User: Which surface does this nanobody cover on its target, a DHHA1 domain-containing protein from Helicobacter pylori?

Target: MGISGLVANNFLKKYSFNRSLCIYRDNKDGYGGSARGDRNFLSQIKTIPLIQAGGHEEAFGLSFAKEDFKKVIKSLQAL

Starting nanobody: QVQLVESGGGLVQPGGRLRLSCAASGFTFSLSSMQWYRQSPGTERELVAAIGWSGSNTDYGDSVKGRFTISRDNAKTTVYLEMNSLKPEDTATYYCSAWKGPNKYWGRGTQVTVSS

Predicted structure:
Amino acid sequence: MGISGLVANNFLKKYSFNRSLCIYRDNKDGYGGSARGDRNFLSQIKTIPLIQAGGHEEAFGLSFAKEDFKKVIKSLQAL
Amino acid sequence: QVQLVESGGGLVQPGGRLRLSCAASGFTFSLSSMQWYRQSPGTERELVAAIGWSGSNTDYGDSVKGRFTISRDNAKTTVYLEMNSLKPEDTATYYCSAWKGPNKYWGRGTQVTVSS
Repeated sequence: MGISGLVANNFLKKYSFNRSLCIYRDNKDGYGGSARGDRNFLSQIKTIPLIQAGGHEEAFGLSFAKEDFKKVIKSLQAL
Repeated sequence: QVQLVESGGGLVQPGGRLRLSCAASGFTFSLSSMQWYRQSPGTERELVAAIGWSGSNTDYGDSVKGRFTISRDNAKTTVYLEMNSLKPEDTATYYCSAWKGPNKYWGRGTQVTVSS
């Protein structure tokens, strides 16, 4: 039940000093997220087949369908 | 302008096979991850399979893992779902989906019915 849609930070993780990610509820197609990182981090996120990601290497966005929340969070936790 | 057209559905007996196709146009197919979802009446839509833009990364719903295989042909801008060992609980409308930028698009679906 931790996905009530009440907070912008449904998932927040700091992977390192320059790599972090936050997931927030989106209105149309499920969830959105914002990330800070580098080219390799963006490339790593793009390998997750449930996620659409894009933007600048240092700061990029991601999106995924509401049906996929559980699998996506599990994948993001395993990074 | 985004078009996703599923085909290959039909009526099949338990234990049977079907191959679904999704012909895509109106976006850069080779830069998009592609997914299959399914929905039966009275239930929420659920993930069946997903494939990354390069074709090497895949994911599957737990109930279909080992029986279904997703693949893509970027030259034909088509994604496939090979369904083996079909069960009555696989009966659903199967939808292809894709991203164009931050927006998700859905096909109209193709019906798969597994029944004796």

Model: It covers the target's Pro49–Leu50 loop, strand residues Gln52 and Ser63 to Ala65, and helical residues including Thr47, Glu67, Asp68 and Lys71. Numbering is sequential along each chain, with no antibody scheme. All structures and binding effects here are predicted rather than measured.

User: The first trial pairs Trp53→Arg in CDR2 with Trp99→Tyr in CDR3. Trp53 grazes target Lys46, while Trp99 rests against target Gln52, Ser63 and Phe64. Do these mutations make the association less stable?

Model: No, the predicted association becomes more stable, making this the running best. Arg53 lies against target Lys46, despite their like charges, and hydrogen-bonds to target Ala53's backbone. Tyr99 gives up Phe64, but the backbones of binder Leu31 and Pro102 gain hydrogen bonds to target Gln52 and Ser63, respectively. The smaller ring may let the loops settle closer.

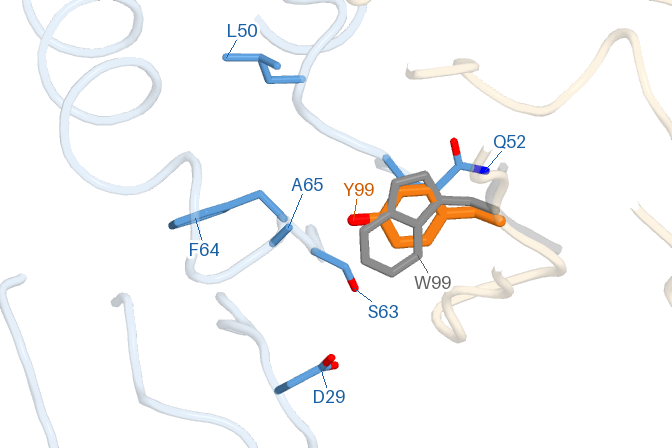
Trp99→Tyr, with the old side chain gray, the new one orange, and target residues including Gln52, Ser63 and Phe64 blue. Each close-up shows one of several predicted models, with close polar atoms joined by dashes; only those that persist from model to model count as bonds in the text.

User: Binder Asp59, in CDR2, forms a salt bridge with target Lys71. Claim: the Asp59→Tyr variant and the running best bind about equally. True or false?

Model: False; predicted binding is far worse. No reliable pose emerges, plausibly because tyrosine replaces the lysine's charge partner with neutral bulk.

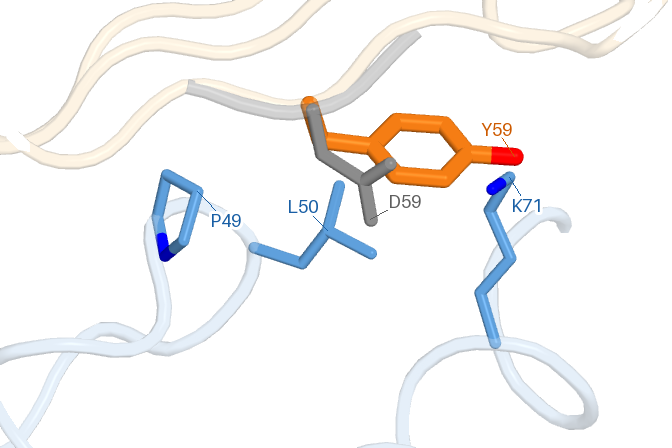
Asp59→Tyr, overlaid on the earlier pose beside target Pro49, Leu50 and Lys71.

User: Would Asp59→His, replacing the same partner of target Lys71, bind more weakly or more strongly than the running best?

Model: Far more weakly, the prediction says, with no dependable placement. Histidine is smaller than tyrosine but also lacks negative charge, which suggests the salt bridge matters. Asp59 stays.

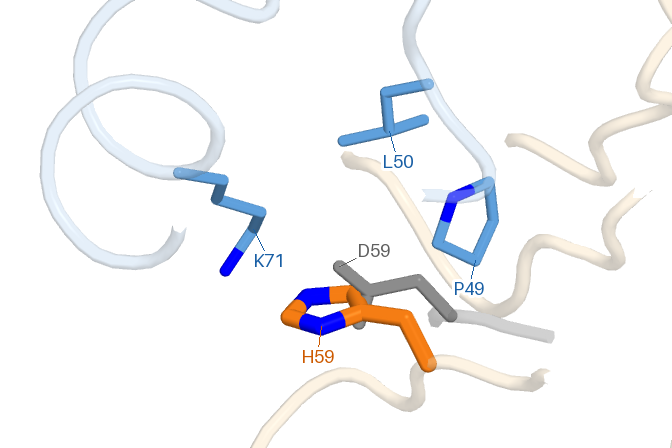
Asp59→His near target Pro49, Leu50 and Lys71.

User: Binder Leu31, in CDR1, bonds through its backbone to target Gln52, and Tyr99 leans on target Gln52 and Ser63. Does Leu31→Phe with Tyr99→Glu make the association less stable?

Model: Yes, much less stable in the prediction, and the pose is uncertain. Trading a packed ring for a charge could be costly, though phenylalanine may contribute.

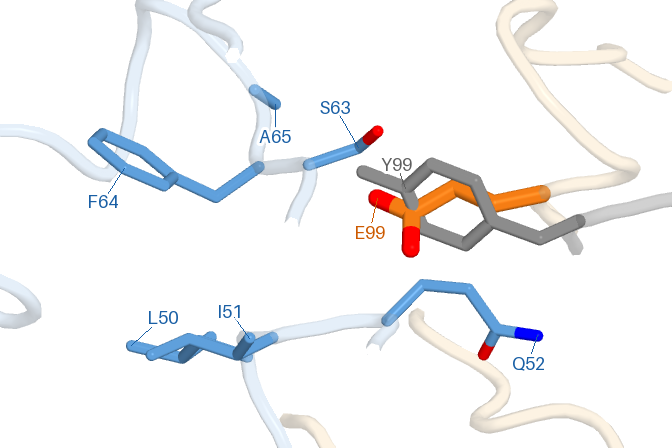
Tyr99→Glu, placed on the earlier pose near target Gln52, Ser63 and Phe64.

User: Binder Ser32 only brushes target Gln52, which Tyr99 lies against. Claim: Ser32→Asn with Tyr99→Asn leaves binding about equal. True or false?

Model: False; computed binding is far worse, with no trustworthy contacts to inspect. Asparagine probably cannot replace the ring's broad surface, but the mutations are not tested separately.

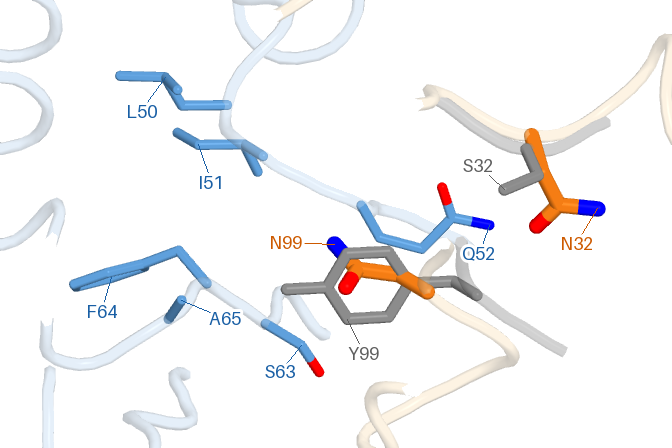
Tyr99→Asn and Ser32→Asn, overlaid on the earlier pose by target Gln52 and Ser63.

User: Tyr99→Trp alone restores the original ring against target Gln52 and Ser63. Would it bind more weakly or more strongly?

Model: More weakly, by prediction, so Tyr99 stays. Tryptophan regains target Phe64, but the backbone hydrogen bonds from binder Leu31 and Pro102 disappear. This isolates a benefit of tyrosine, which apparently leaves room for bonds worth more than the extra packing.

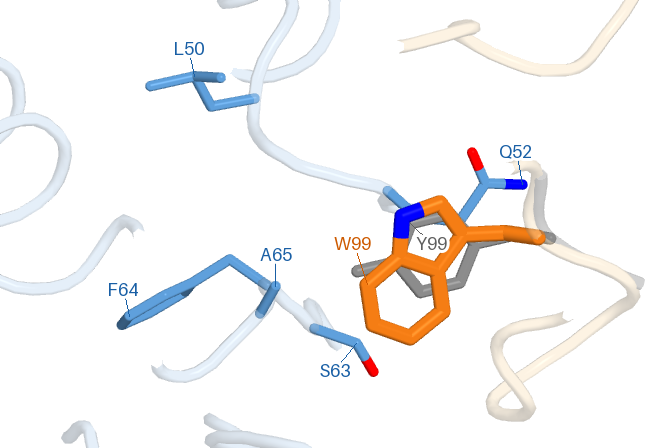
Tyr99→Trp beside target Gln52, Ser63 and Phe64.

User: Binder Ser32 skims target Gln52, and binder Asn57 rests on target Thr47. Does Ser32→Arg with Asn57→Gln destabilize the association?

Model: Yes, modelled stability falls sharply, and no convincing pose remains. Both side chains lengthen, so either might crowd the interface.

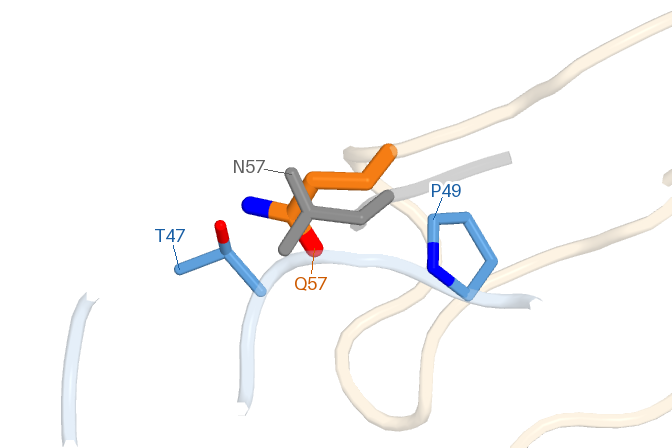
Asn57→Gln near target Thr47 and Pro49.

User: Binder Ser33 hydrogen-bonds to target Pro49's backbone and, through its own backbone, to target Gln52. Binder Thr58 hardly reaches Pro49. Claim: Ser33→Gly with Thr58→Ser binds about as well as the running best. True or false?

Model: False; it is predicted to bind far worse, with its placement unresolved. Glycine removes a hydroxyl and may loosen CDR1, although an effect of Ser58 cannot be excluded.

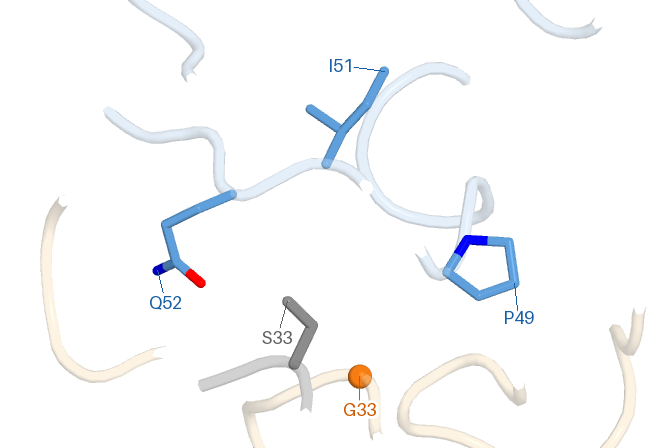
Ser33→Gly beside target Pro49, Ile51 and Gln52.

User: Ser33→Asp with Tyr99→Leu changes the serine bonded to target Pro49 and Gln52 and the ring against target Gln52 and Ser63. Weaker or stronger?

Model: Far weaker is the expectation, and no clear pose emerges. Aspartate may sit badly near a backbone carbonyl, while leucine lacks tyrosine's flat face. Either could be responsible.

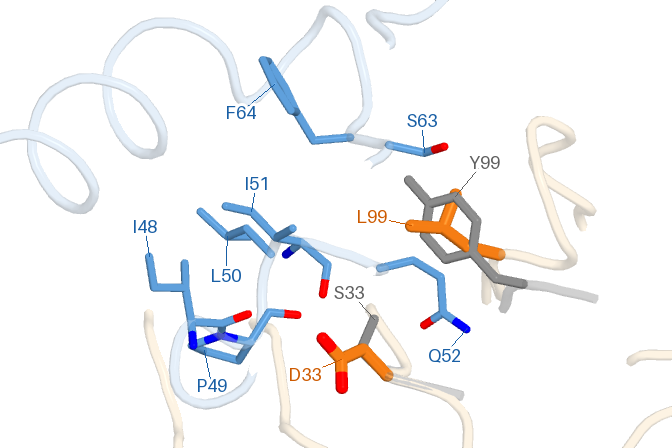
Tyr99→Leu and Ser33→Asp, set on the earlier pose near target Pro49, Gln52 and Ser63.

User: Binder Gly52 and Thr58, both in CDR2, make only glancing contact with target Pro49. Does Gly52→Glu with Thr58→Met make the association less stable?

Model: Yes, far less stable as computed. Without a reliable pose the cause is unclear, though burying glutamate's charge against the target is one possibility.

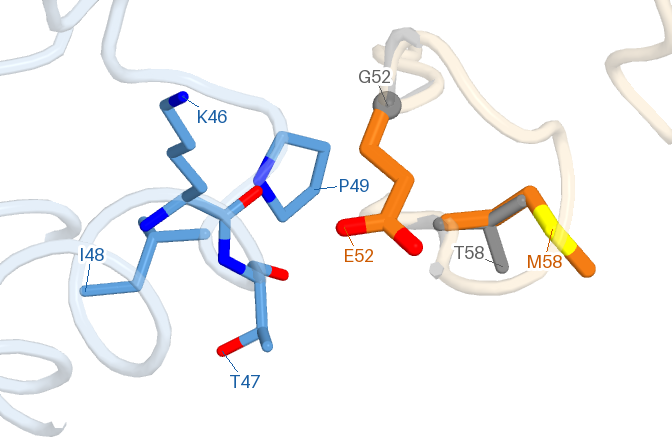
Gly52→Glu and Thr58→Met, overlaid on the earlier pose by target Lys46, Thr47 and Pro49.

User: Gly52→Asn alone replaces that glycine at the edge of target Pro49. Claim: this variant and the running best bind about equally. True or false?

Model: False; predicted binding is far better, and it becomes the running best. Asn52 nestles against target Thr47 and hydrogen-bonds to its backbone. Binder Asn57 also bonds to that backbone, shifting its packing from Thr47 to Pro49. Binder Ser33 loses its bond to Pro49, and binder Tyr37 its contact with target Glu67. Short, neutral amides suit exposed backbone, which seems to outweigh those losses.

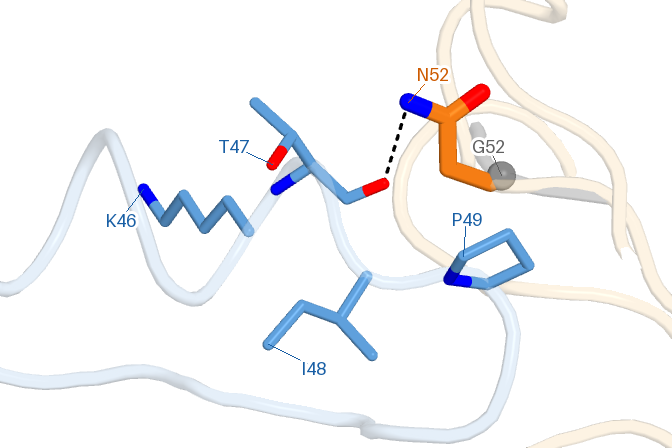
Gly52→Asn beside target Lys46, Thr47 and Pro49.

User: Binder Ser33 retains its backbone bond to target Gln52, and Tyr99 meets target Gln52 and Ser63. Would Ser33→Leu with Tyr99→Trp bind more weakly or more strongly?

Model: Far more weakly, according to the prediction, with no settled pose. Tryptophan is already disfavored on its own, and leucine may add crowding nearby.

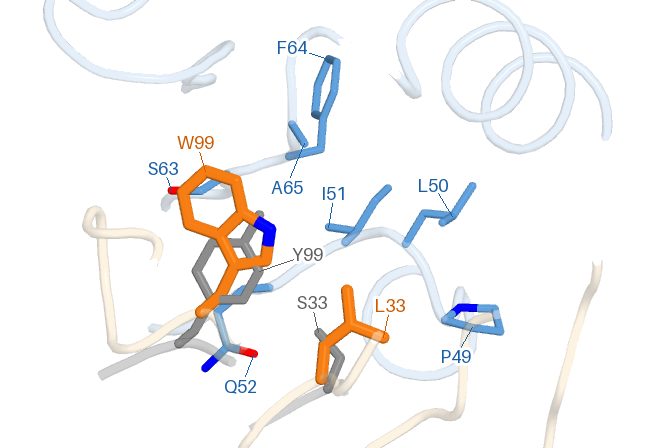
Tyr99→Trp and Ser33→Leu, placed on the earlier pose near target Pro49, Gln52 and Ser63.

User: Binder Asn52 holds target Thr47, while binder Arg53 contacts target Lys46 and Ala53. Does Asn52→Gln with Arg53→Gly make the association less stable?

Model: Yes, predicted stability drops. The longer amide moves its packing and hydrogen bond to target Lys46, and Gly53 makes no lasting contact. Binder Gln35 loses its bond to target Pro49, although binder Tyr37 regains target Glu67 and Tyr99 bonds to target Ala65's backbone. Either the displaced amide or the missing arginine could explain the decline.

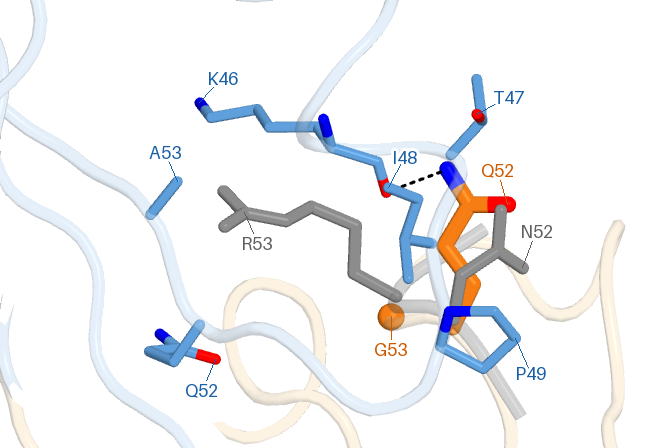
Asn52→Gln and Arg53→Gly near target Lys46, Thr47 and Ala53.

User: Ser32→Phe with Arg53→Lys changes the serine brushing target Gln52 and the arginine touching target Lys46 and Ala53. Claim: binding stays about equal. True or false?

Model: False; modelled binding is far worse. Neither new residue keeps steady contact, and binder Leu31, Ser33 and Gln35 lose their hydrogen bonds to the target. Tyr99 gains bonds to target Ser63 and Phe64, and binder Asn57 rests on target Thr47, but these apparently cannot offset the loosening around CDR1.

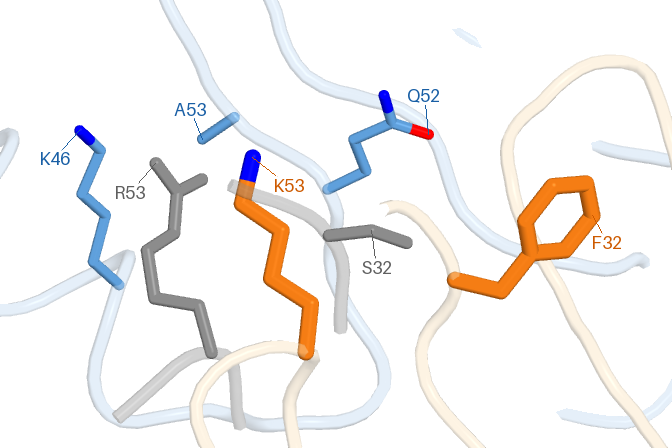
Arg53→Lys and Ser32→Phe near target Lys46, Gln52 and Ala53.

User: Binder Leu31 and Ser33 both bond through their backbones to target Gln52. Would Leu31→Lys with Ser33→Pro bind more weakly or more strongly?

Model: More strongly, by prediction, and both mutations join the running best. Those backbone bonds go, and Lys31 only grazes target Gln52. However, Pro33 presses against that glutamine, and binder Arg53 and the Gly101 backbone gain hydrogen bonds to it. Proline may stiffen CDR1 in a useful shape, though its contribution is not isolated.

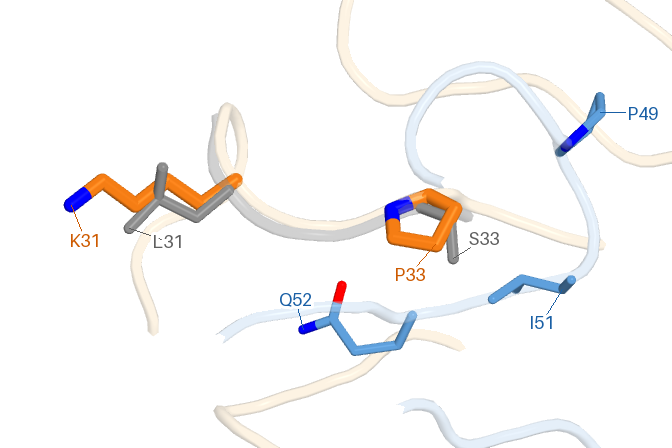
Ser33→Pro and Leu31→Lys beside target Pro49, Ile51 and Gln52.

User: Binder Ala50 sits against target Pro49 and Leu50, and binder Pro102's backbone bonds to target Ser63. Does Ala50→Val with Pro102→Arg destabilize the association?

Model: Yes, computed stability is much lower, leaving no credible pose. Valine might crowd the target loop, or losing proline might relax CDR3.

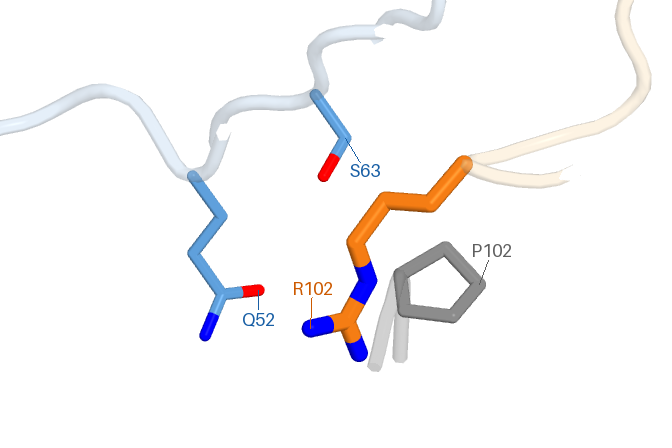
Pro102→Arg near target Gln52 and Ser63.

User: Claim: Ala50→Val alone, at that contact with target Pro49 and Leu50, binds about as well as the running best. True or false?

Model: False; predicted binding is far worse, again without a dependable pose. The space seems too tight for a branched side chain. Valine alone could account for the previous trial, so the effect of Arg102 remains unknown.

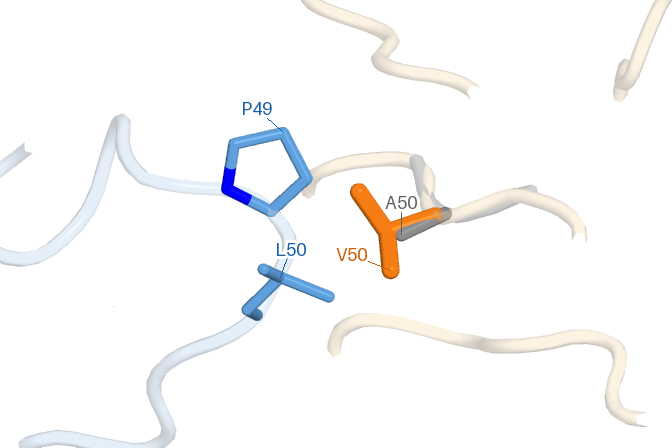
Ala50→Val, overlaid on the earlier pose against target Pro49 and Leu50.

User: Binder Lys31 scarcely reaches target Gln52. Would Lys31→Thr bind more weakly or more strongly?

Model: Probably neither; predicted binding is roughly equal, so Lys31 stays. Thr31 is similarly peripheral, which may explain the tolerance. A new bond from Tyr99 to target Ala65's backbone brings no evident gain.

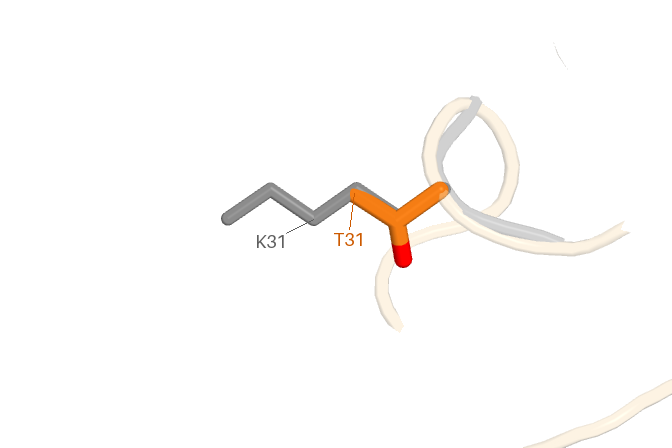
Lys31→Thr, with no target residue close enough to draw.

User: Which design is best overall?

Model: The one carrying Leu31→Lys, Ser33→Pro, Gly52→Asn, Trp53→Arg and Trp99→Tyr. It is predicted to bind far better than the start, with a confidently modelled interface.

Final nanobody: QVQLVESGGGLVQPGGRLRLSCAASGFTFSKSPMQWYRQSPGTERELVAAINRSGSNTDYGDSVKGRFTISRDNAKTTVYLEMNSLKPEDTATYYCSAYKGPNKYWGRGTQVTVSS

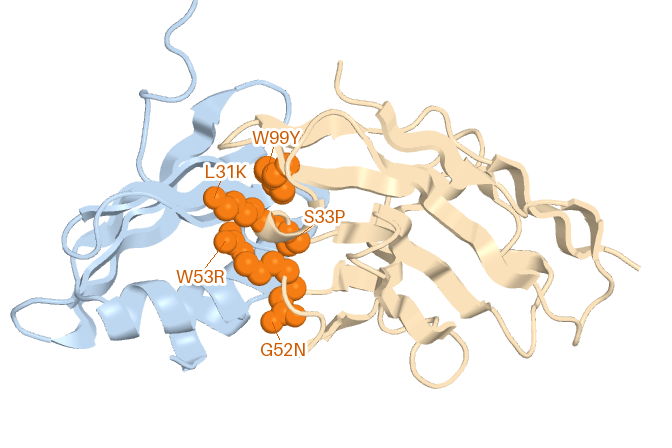
The final complex, with the target pale blue, the binder pale orange and side chains that differ from the start as orange spheres.

User: What does this target want from a binder?

Model: In CDR2, the predictions favor short amides at 52 and 57 for target Thr47's backbone, a small alanine at 50 against target Pro49 and Leu50, and a negative charge at 59 for target Lys71. Around target Gln52 and Ser63, they favor binder Tyr99, with backbone bonds from Gly101 and Pro102. Binder Pro33 and Arg53 also engage Gln52, though neither is tested alone.

The binder's unvaried residues supply the rest: Gln35 meets target Pro49, Tyr37 and Arg45 meet the acidic Glu67–Asp68 patch, Leu47 and Tyr60 meet Lys71, and Lys104 meets Ala65. Binder position 31 accepts lysine or threonine.

The predictions argue against valine at 50, a neutral ring at 59 and tryptophan at 99. Less certainly, since the evidence comes from paired mutations, they also discourage larger residues at 32, glycine, aspartate or leucine at 33, longer side chains at 52, and nonaromatic residues at 99.